# A nanobody against an Acidobacteriota response regulatory domain

The surface covered by this nanobody consisted of an exposed β-strand edge and the helices on either side, in a response regulatory domain-containing protein from Acidobacteriota. Nothing here was measured: all structures and effects on binding are computed predictions.

Target sequence: MKPLNVVIAQRECKTAETLARDLQNHFKMIAVARDLEEMRRTVPKHRADVAIIDLEAASLIEVDQLRREYPELTIVCTHRLADEGMWQAALSSGAQDCCHPSDVRSIVLAASRTQVMSRTTAA

Starting nanobody: QVQLQESGGGLVQPGGSLRLSCAASGLTISNYNMGWFRQAPGKEREFVAMIRSIDGSTDYADSVKGRFTISRDNGKNTVYLQMDSLKPEDTAVYYCAASRIYIDGGASPELYGSWGQGTQVTVSS

This is the structural model for those sequences.
Amino acid sequence: MKPLNVVIAQRECKTAETLARDLQNHFKMIAVARDLEEMRRTVPKHRADVAIIDLEAASLIEVDQLRREYPELTIVCTHRLADEGMWQAALSSGAQDCCHPSDVRSIVLAASRTQVMSRTTAA
Amino acid sequence: QVQLQESGGGLVQPGGSLRLSCAASGLTISNYNMGWFRQAPGKEREFVAMIRSIDGSTDYADSVKGRFTISRDNGKNTVYLQMDSLKPEDTAVYYCAASRIYIDGGASPELYGSWGQGTQVTVSS
């Protein structure tokens, strides 16, 4: 179990519950938000270390904004079509990775990795 | 070993009040989201109330809002459910539960990893 607080942004209720249940033994605390607006309130409320953001619930522009607002927050994106193009777009927006929402192992690994340095501040 | 022990159930007339207690051992309740669920005969277990570990904020099922109040005493490691204005529809076994997962509304029992044995509440004339 990692000592990390995780927030999940997922619009589809059943999917969110399944993911939260599958993640609960890996992390300290898990909160679920319906969309990114709720996520923004939830991040400080739960002292979140990680945000797992489904790209059907939020745009990559919103991901970038959240990353800039919370520089120490690790962001992992999910998408049903987590192909190379979607992966590259997510990384360009400041996410650590982009995984299929059912790929629990990849999500845990991405959420647990040391945060990648910002593209603009790498020395 | 984690144990949750409910008490305070009983028989009460409609309009009456009861206070349920949930004493915890093997976990510190301030580190968990604590909830109350209930199950009537032949029905699925349903959410009643929760209190969030981080900030002590609460959520309630619509059917009990304004009548039920969840609270906790971290010093006694105990969670309470004050039930006022009881109705026959509130008749059920009431369960205390603990979780590391918060979902708005707190509705799904499968998100709770620790459960008590339950206490019967009966509201009848």
């Amino acid at each position: 179990m990692k000592p990390l607080n995780v927030v999940i942004a997922q619009r589809e209720c059943k999917t969110a519950e399944t993911l939260a249940r599958d993640l609960q033994n890996h992390f300290k605390m898990i909160a679920v938000a319906r969309d990114l607006e709720e996520m923004r309130r939830t991040v400080p409320k739960h002292r979140a270390d990680v945000a797992i953001i489904d790209l059907e619930a939020a745009s990559l522009i919103e991901v970038d904004q959240l990353r800039r607002e919370y520089p120490e927050l690790t962001i992992v994106c999910t998408h049903r079509l987590a192909d190379e193009g979607m992966w590259q777009a997510a990384l360009s927006s400041g996410a650590q990775d982009c995984c299929h929402p059912s790929d629990v192992r990849s999500i845990v690994l991405a959420a647990s990795r040391t945060q990648v340095m910002s593209r603009t501040t790498a020395a | 070993q984690v144990q949750l022990q409910e008490s305070g159930g009983g028989l009460v007339q409609p309009g009456g009040s009861l206070r349920l207690s949930c004493a915890a051992s093997g976990l510190t309740i301030s580190n968990y989201n604590m909830g109350w669920f209930r199950q009537a005969p032949g029905k699925e277990r349903e959410f009643v109330a929760m209190i969030r570990s981080i900030d002590g904020s609460t959520d309630y099922a619509d059917s009990v809002k304004g009548r039920f109040t969840i609270s906790r005493d971290n010093g006694k490691n105990t969670v309470y459910l004050q039930m006022d204005s009881l109705k026959p529809e509130d008749t059920a076994v009431y369960y205390c539960a603990a979780s590391r997962i918060y979902i708005d509304g707190g509705a799904s029992p499968e998100l709770y990893g620790s459960w008590g044995q339950g206490t019967q509440v009966t509201v009848s004339s």

Numbering runs sequentially along each chain, not by an antibody scheme. The target strand carried M29, I30, A31 and V32, between one helix presenting E17, A20, R21 and Q24 and another presenting E38, R41, K45 and H46. The binder's CDR3 lay along the strand, with CDR2 against K45 and H46. Each trial was built on and compared with the reference, the best design up to that point.

## Trial 1: I101V

The complex with the binder bearing I101V was predicted to be looser than with the reference. In CDR3, I101 had rested against target A20, R21 and Q24. Valine is a carbon shorter and may have reached that helix less well, but the variant could not be placed reliably.

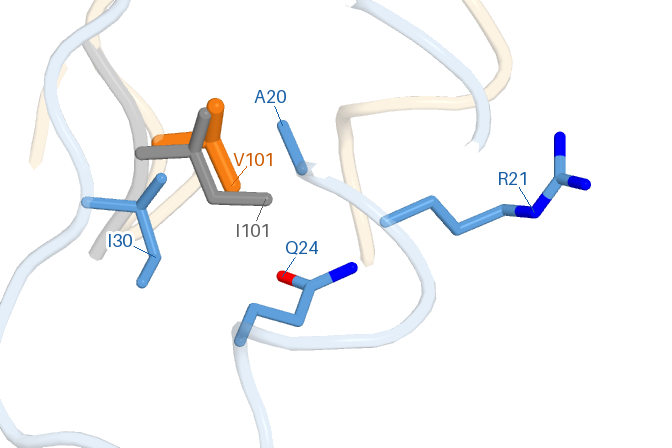
I101V beside target A20, R21, Q24 and I30, with the old side chain gray, the new one orange and target residues blue. Here and below, any dashes link polar atoms that lie close in one sampled model; the description keeps to bonds found in a majority of the models.

## Trial 2: L111W

Modeling suggested that L111W loosened binding relative to the reference. This CDR3 leucine had lain against target E17. With tryptophan no dependable binding mode emerged, perhaps because the indole was too bulky to sit beside the helix.

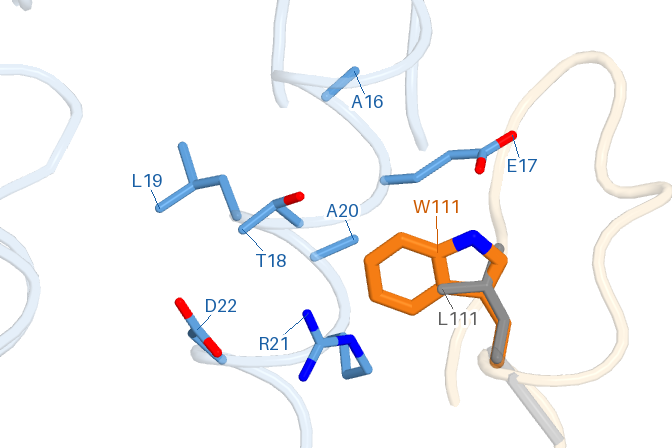
L111W laid onto the earlier pose, near target E17, A20 and R21.

## Trial 3: I101F/Y102F/I103L

When I101F/Y102F/I103L went into the binder, predicted affinity fell. These residues formed the middle of the interface: Y102 made backbone hydrogen bonds to target I30 and V32 and contacted A31 and H46, while I101 met the helix and I103 covered V32. The variant's placement was uncertain, and no single mutation could be blamed.

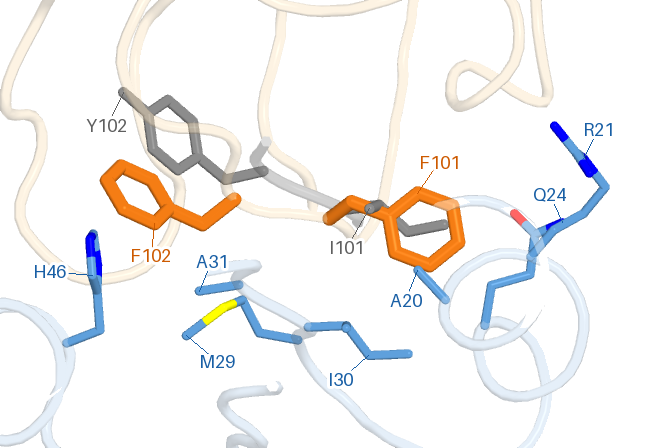
I101F and Y102F among target A20, Q24, I30, A31 and H46.

## Trial 4: I103P

Once I103P was in the sequence, computed affinity was lower. Binder I103 had leaned on target V32, right beside the backbone pairing made by Y102. Proline fits poorly in a β-strand and may have distorted that pairing, though there was no trustworthy pose to confirm it.

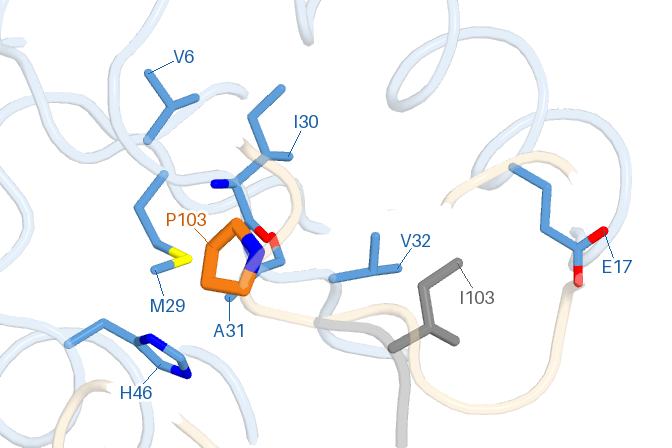
I103P superimposed on the earlier pose, with target I30, A31 and V32.

## Trial 5: D55Q/I101W/Y102D

The binder carrying D55Q/I101W/Y102D was expected to form a looser complex than the reference. D55 in CDR2 had only grazed target K45, whereas I101 and Y102 were well engaged. Crowding the helix with tryptophan and replacing an aromatic ring with a charge were both plausible costs, but the model settled on no clear arrangement.

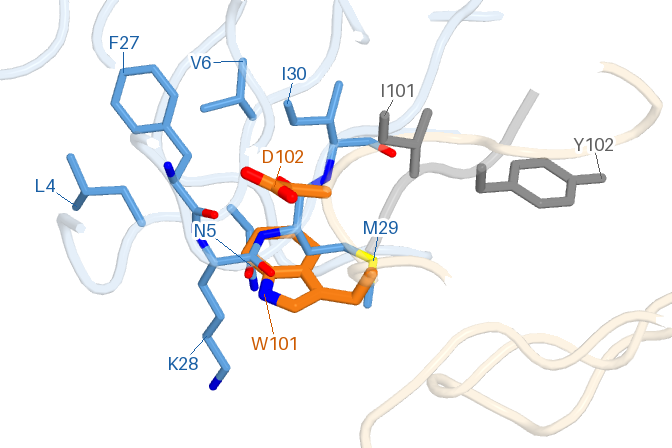
I101W and Y102D laid onto the earlier pose, near target N5, F27, M29 and I30.

## Trial 6: R52S/R100Y/E110W

The model indicated that R52S/R100Y/E110W weakened binding. The mutations removed two like-charge pairings, binder R52 near target K45 and binder E110 near target E17. They also replaced the arginines that lay against target K45 and H46 (R52) and M1 and K28 (R100). Lost packing may have outweighed any electrostatic relief, although the new contacts could not be established.

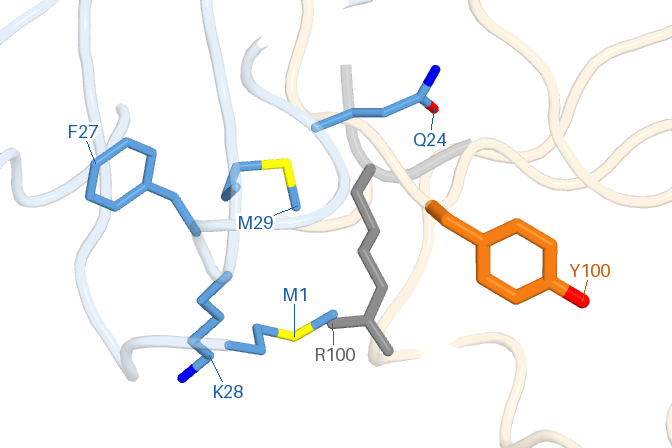
R100Y overlaid on the earlier pose, with target M1, Q24, F27 and K28.

## Trial 7: R100W/I103Y/S108H

Putting R100W/I103Y/S108H into the binder lowered its predicted affinity. Rings arrived at three CDR3 positions that had faced target M1 and K28, V32 and, marginally, E17. The added bulk may have been too much for the loop, which no longer docked convincingly.

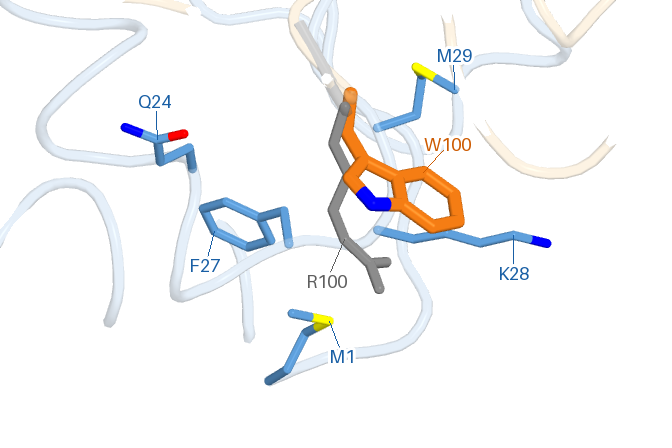
R100W laid onto the earlier pose, beside target M1, K28 and M29.

## Trial 8: I103R

With I103R in place, expected affinity was lower. Isoleucine had given target V32 a compact hydrophobic partner, a role that probably suited a long, charged arginine less well. The variant had no well-defined pose, and the starting design remained the reference.

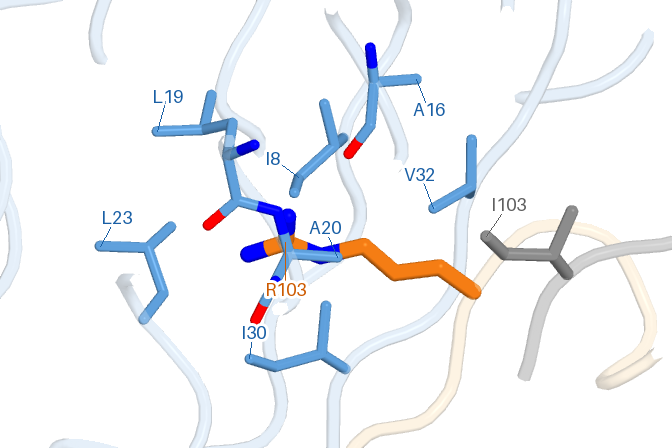
I103R superimposed on the earlier pose, near target A20, I30 and V32.

## Trial 9: S108P

The complex formed with the S108P binder was predicted to be far tighter than with the reference. Serine and proline alike only brushed target E17, and binder R100 lost its packing against K28, so the contacts did not explain the gain. Proline restricts the backbone and may have held CDR3 in a shape suited to binding. This variant became the reference.

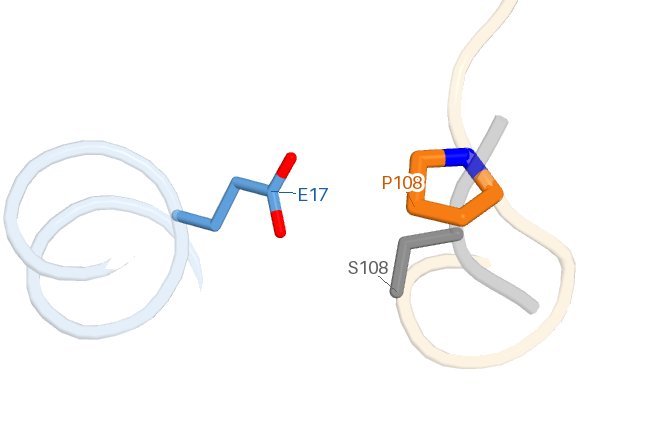
S108P next to target E17.

## Trial 10: R100N/I101V/E110S

The modeled complex suggested that R100N/I101V/E110S tightened binding. Binder N100 kept the arginine's hydrogen bonds to the backbone of target K28 and I30, and added others to the backbone of Q24 and F27 and to the Q24 side chain. V101 sat against Q24 and I30, where isoleucine had met A20 and Q24. S110 hydrogen-bonded to target R21, whereas E110 had lacked a steady partner, and binder L111 gained packing on A20 and a backbone hydrogen bond to Q24.

All three mutations were carried forward. I101V had been unfavorable alone in the starting design, so it may have been either useful or merely tolerated here.

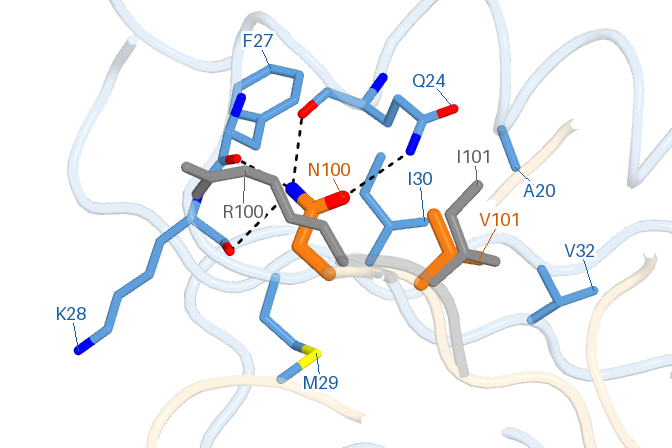
R100N and I101V with target A20, Q24, F27, K28 and I30.

## Trial 11: I103R

When I103R was put into this reference, predicted affinity fell. The arginine stayed on target V32 and even formed a salt bridge with E17. However, binder N100 and L111 each lost a hydrogen bond to target Q24, and S110 lost its bond to R21. The new ion pair apparently did not repay the disturbance along the loop.

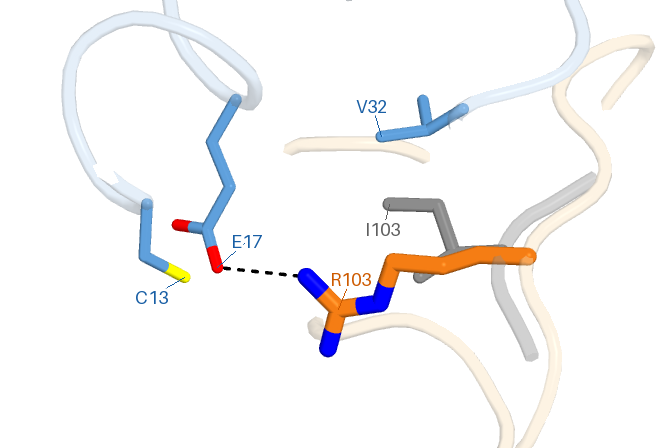
I103R with target C13, E17 and V32.

## Trial 12: N100R

Once N100R restored the original residue, computed affinity was lower. Arginine lay against target M1 and Q24 and kept the bonds to the K28 and I30 backbone, but gave up those to Q24 and F27. This reversion isolated a contribution from asparagine, probably the fit of its short amide to the end of the target helix and the following loop.

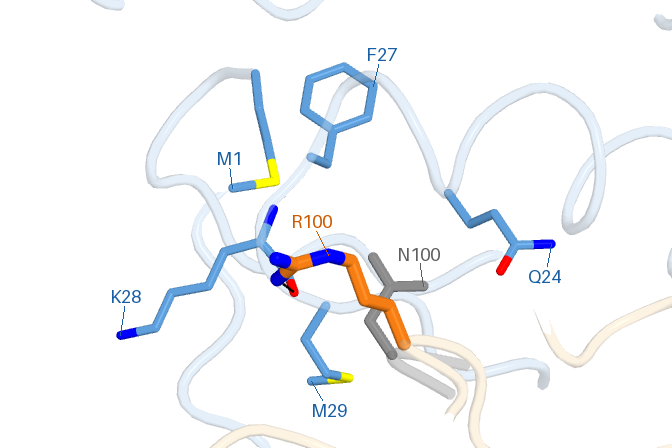
N100R beside target M1, Q24, F27 and K28.

## Trial 13: S99I/N100V/D104K

The binder bearing S99I/N100V/D104K was expected to form a much looser complex than the reference. In CDR3, S99 had scarcely reached target Q24, and D104 had sat near the like-charged E38. Valine could not supply the side-chain hydrogen bonds of N100, but with three mutations and no reliable pose, the loss could not be apportioned.

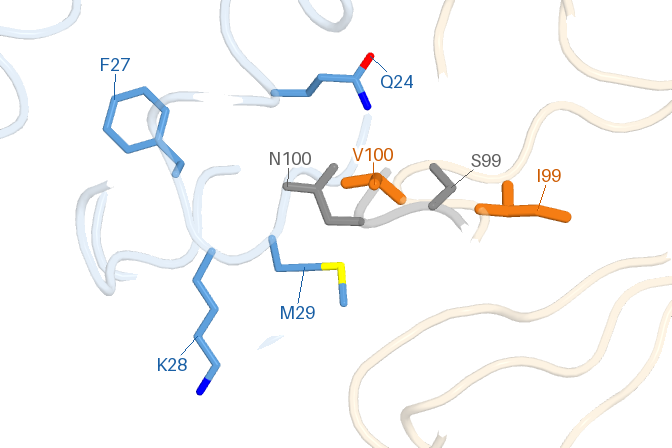
N100V and S99I laid onto the earlier pose, with target Q24, F27, K28 and M29.

## Trial 14: N100V

The modeled complex suggested that N100V alone loosened binding. Valine kept the backbone pairing with target I30 and touched Q24, K28 and M29, but the amide's hydrogen bonds were gone, and binder V101 and L111 lost contacts with Q24. Nonpolar packing seemed a poor substitute here. The drop was smaller than in trial 13, implying that S99I, D104K or both had added to that loss.

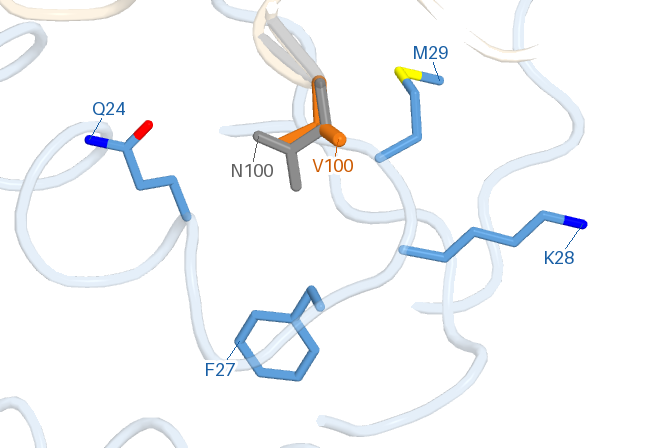
N100V against target Q24, F27, K28 and M29.

## Trial 15: D104R

When D104R went into the binder, predicted affinity rose. The aspartate had been close to target E38, and removing that repulsion may have helped. Yet arginine met a like charge of its own in target R34, and binder Y102 lost its packing against H46, so the contacts explained the result only partly. D104R was kept.

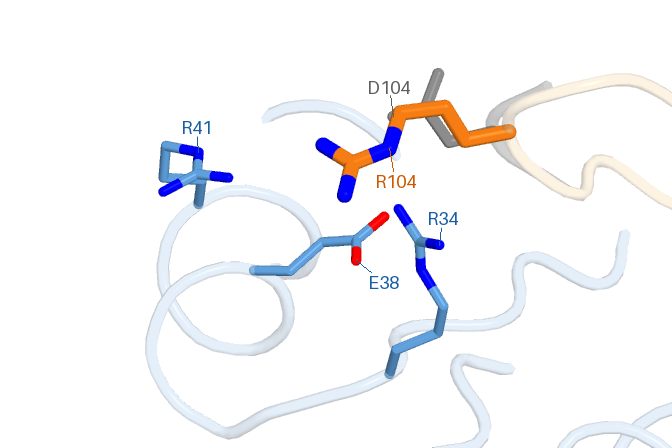
D104R near target R34, E38 and R41.

## Trial 16: N100Y

With N100Y in the sequence, expected affinity was far lower. The asparagine side chain had bonded to target Q24, F27 and K28, and the residue also rested on M29. A tyrosine ring probably could neither fit that niche nor reproduce its hydrogen bonds, and the binder could no longer be positioned with confidence.

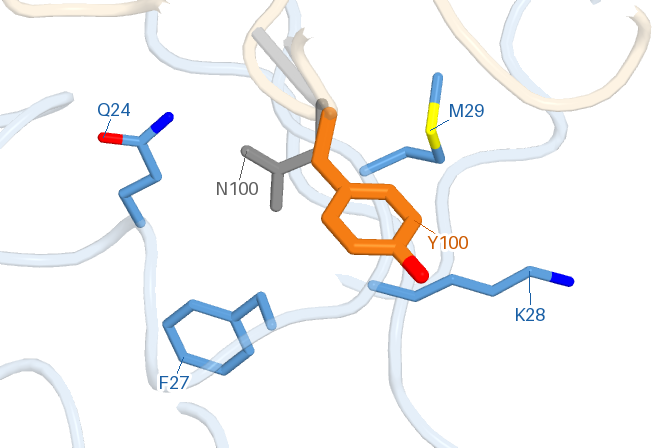
N100Y overlaid on the earlier pose, with target Q24, F27, K28 and M29.

## Trial 17: S99G

The complex with the S99G binder was predicted to be tighter than with the reference. Serine had only skimmed target Q24, and glycine hardly reached M29. The gains lay elsewhere: binder R52 hydrogen-bonded to target H46, I54 settled against M29, and V101 against A20. Glycine's small size or backbone freedom may have let CDR2 and CDR3 seat more closely. S99G joined the reference.

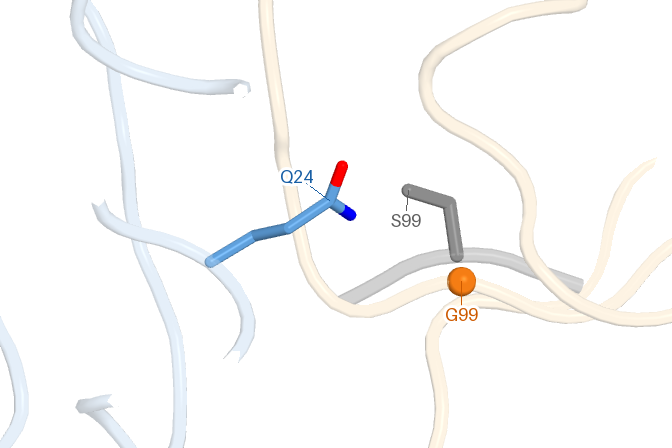
S99G beside target Q24.

## Trial 18: S110N

Modeling suggested that S110N left binding essentially unchanged. Serine's hydrogen bond to target R21 gave way to glancing contacts with R21 and Q24, while binder R104 was no longer close to the like-charged target R41. These effects may have offset each other, or both may have been minor. The reference kept S110.

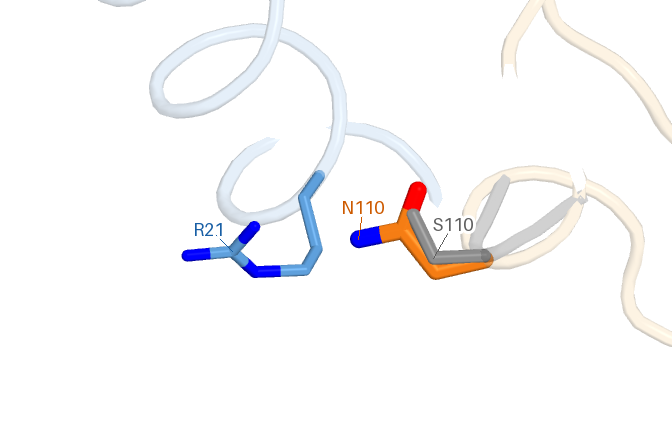
S110N beside target R21.

## What this target wants from a binder

The best design carried S99G/R100N/I101V/D104R/S108P/E110S, all in CDR3. It was predicted to bind far better than the starting nanobody, with a confidently modeled interface.

Final sequence: QVQLQESGGGLVQPGGSLRLSCAASGLTISNYNMGWFRQAPGKEREFVAMIRSIDGSTDYADSVKGRFTISRDNGKNTVYLQMDSLKPEDTAVYYCAAGNVYIRGGAPPSLYGSWGQGTQVTVSS

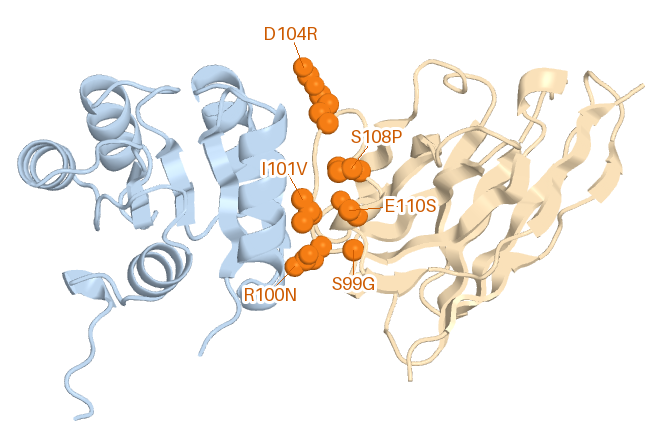
The whole final complex, with the target pale blue, the binder pale orange and side chains that differ from the start as orange spheres.

The predictions favor a CDR3 that pairs with the target strand, through backbone hydrogen bonds from binder positions 100 and 102 to I30 and V32. The clearest side-chain preference is for asparagine at 100, whose amide reaches target Q24, F27 and K28; arginine, valine and especially tyrosine fared worse. Beside it, binder V101, Y102 and I103 supply hydrophobic cover for target A20, I30, A31 and V32. Binder L111 and a small polar residue at 110 meet the helix around target R21, while R52, S53 and I54 in CDR2 cover target M29, H46 and R47.

They also favor proline at binder position 108 and glycine at 99, which probably act through loop shape, and arginine over aspartate at 104, despite nearby target arginines. They argue against tryptophan at 111 and against proline or arginine at 103, even when that arginine gains a salt bridge. Combinations that introduced large aromatic residues along CDR3 were consistently disfavored too, though their individual effects were not separated.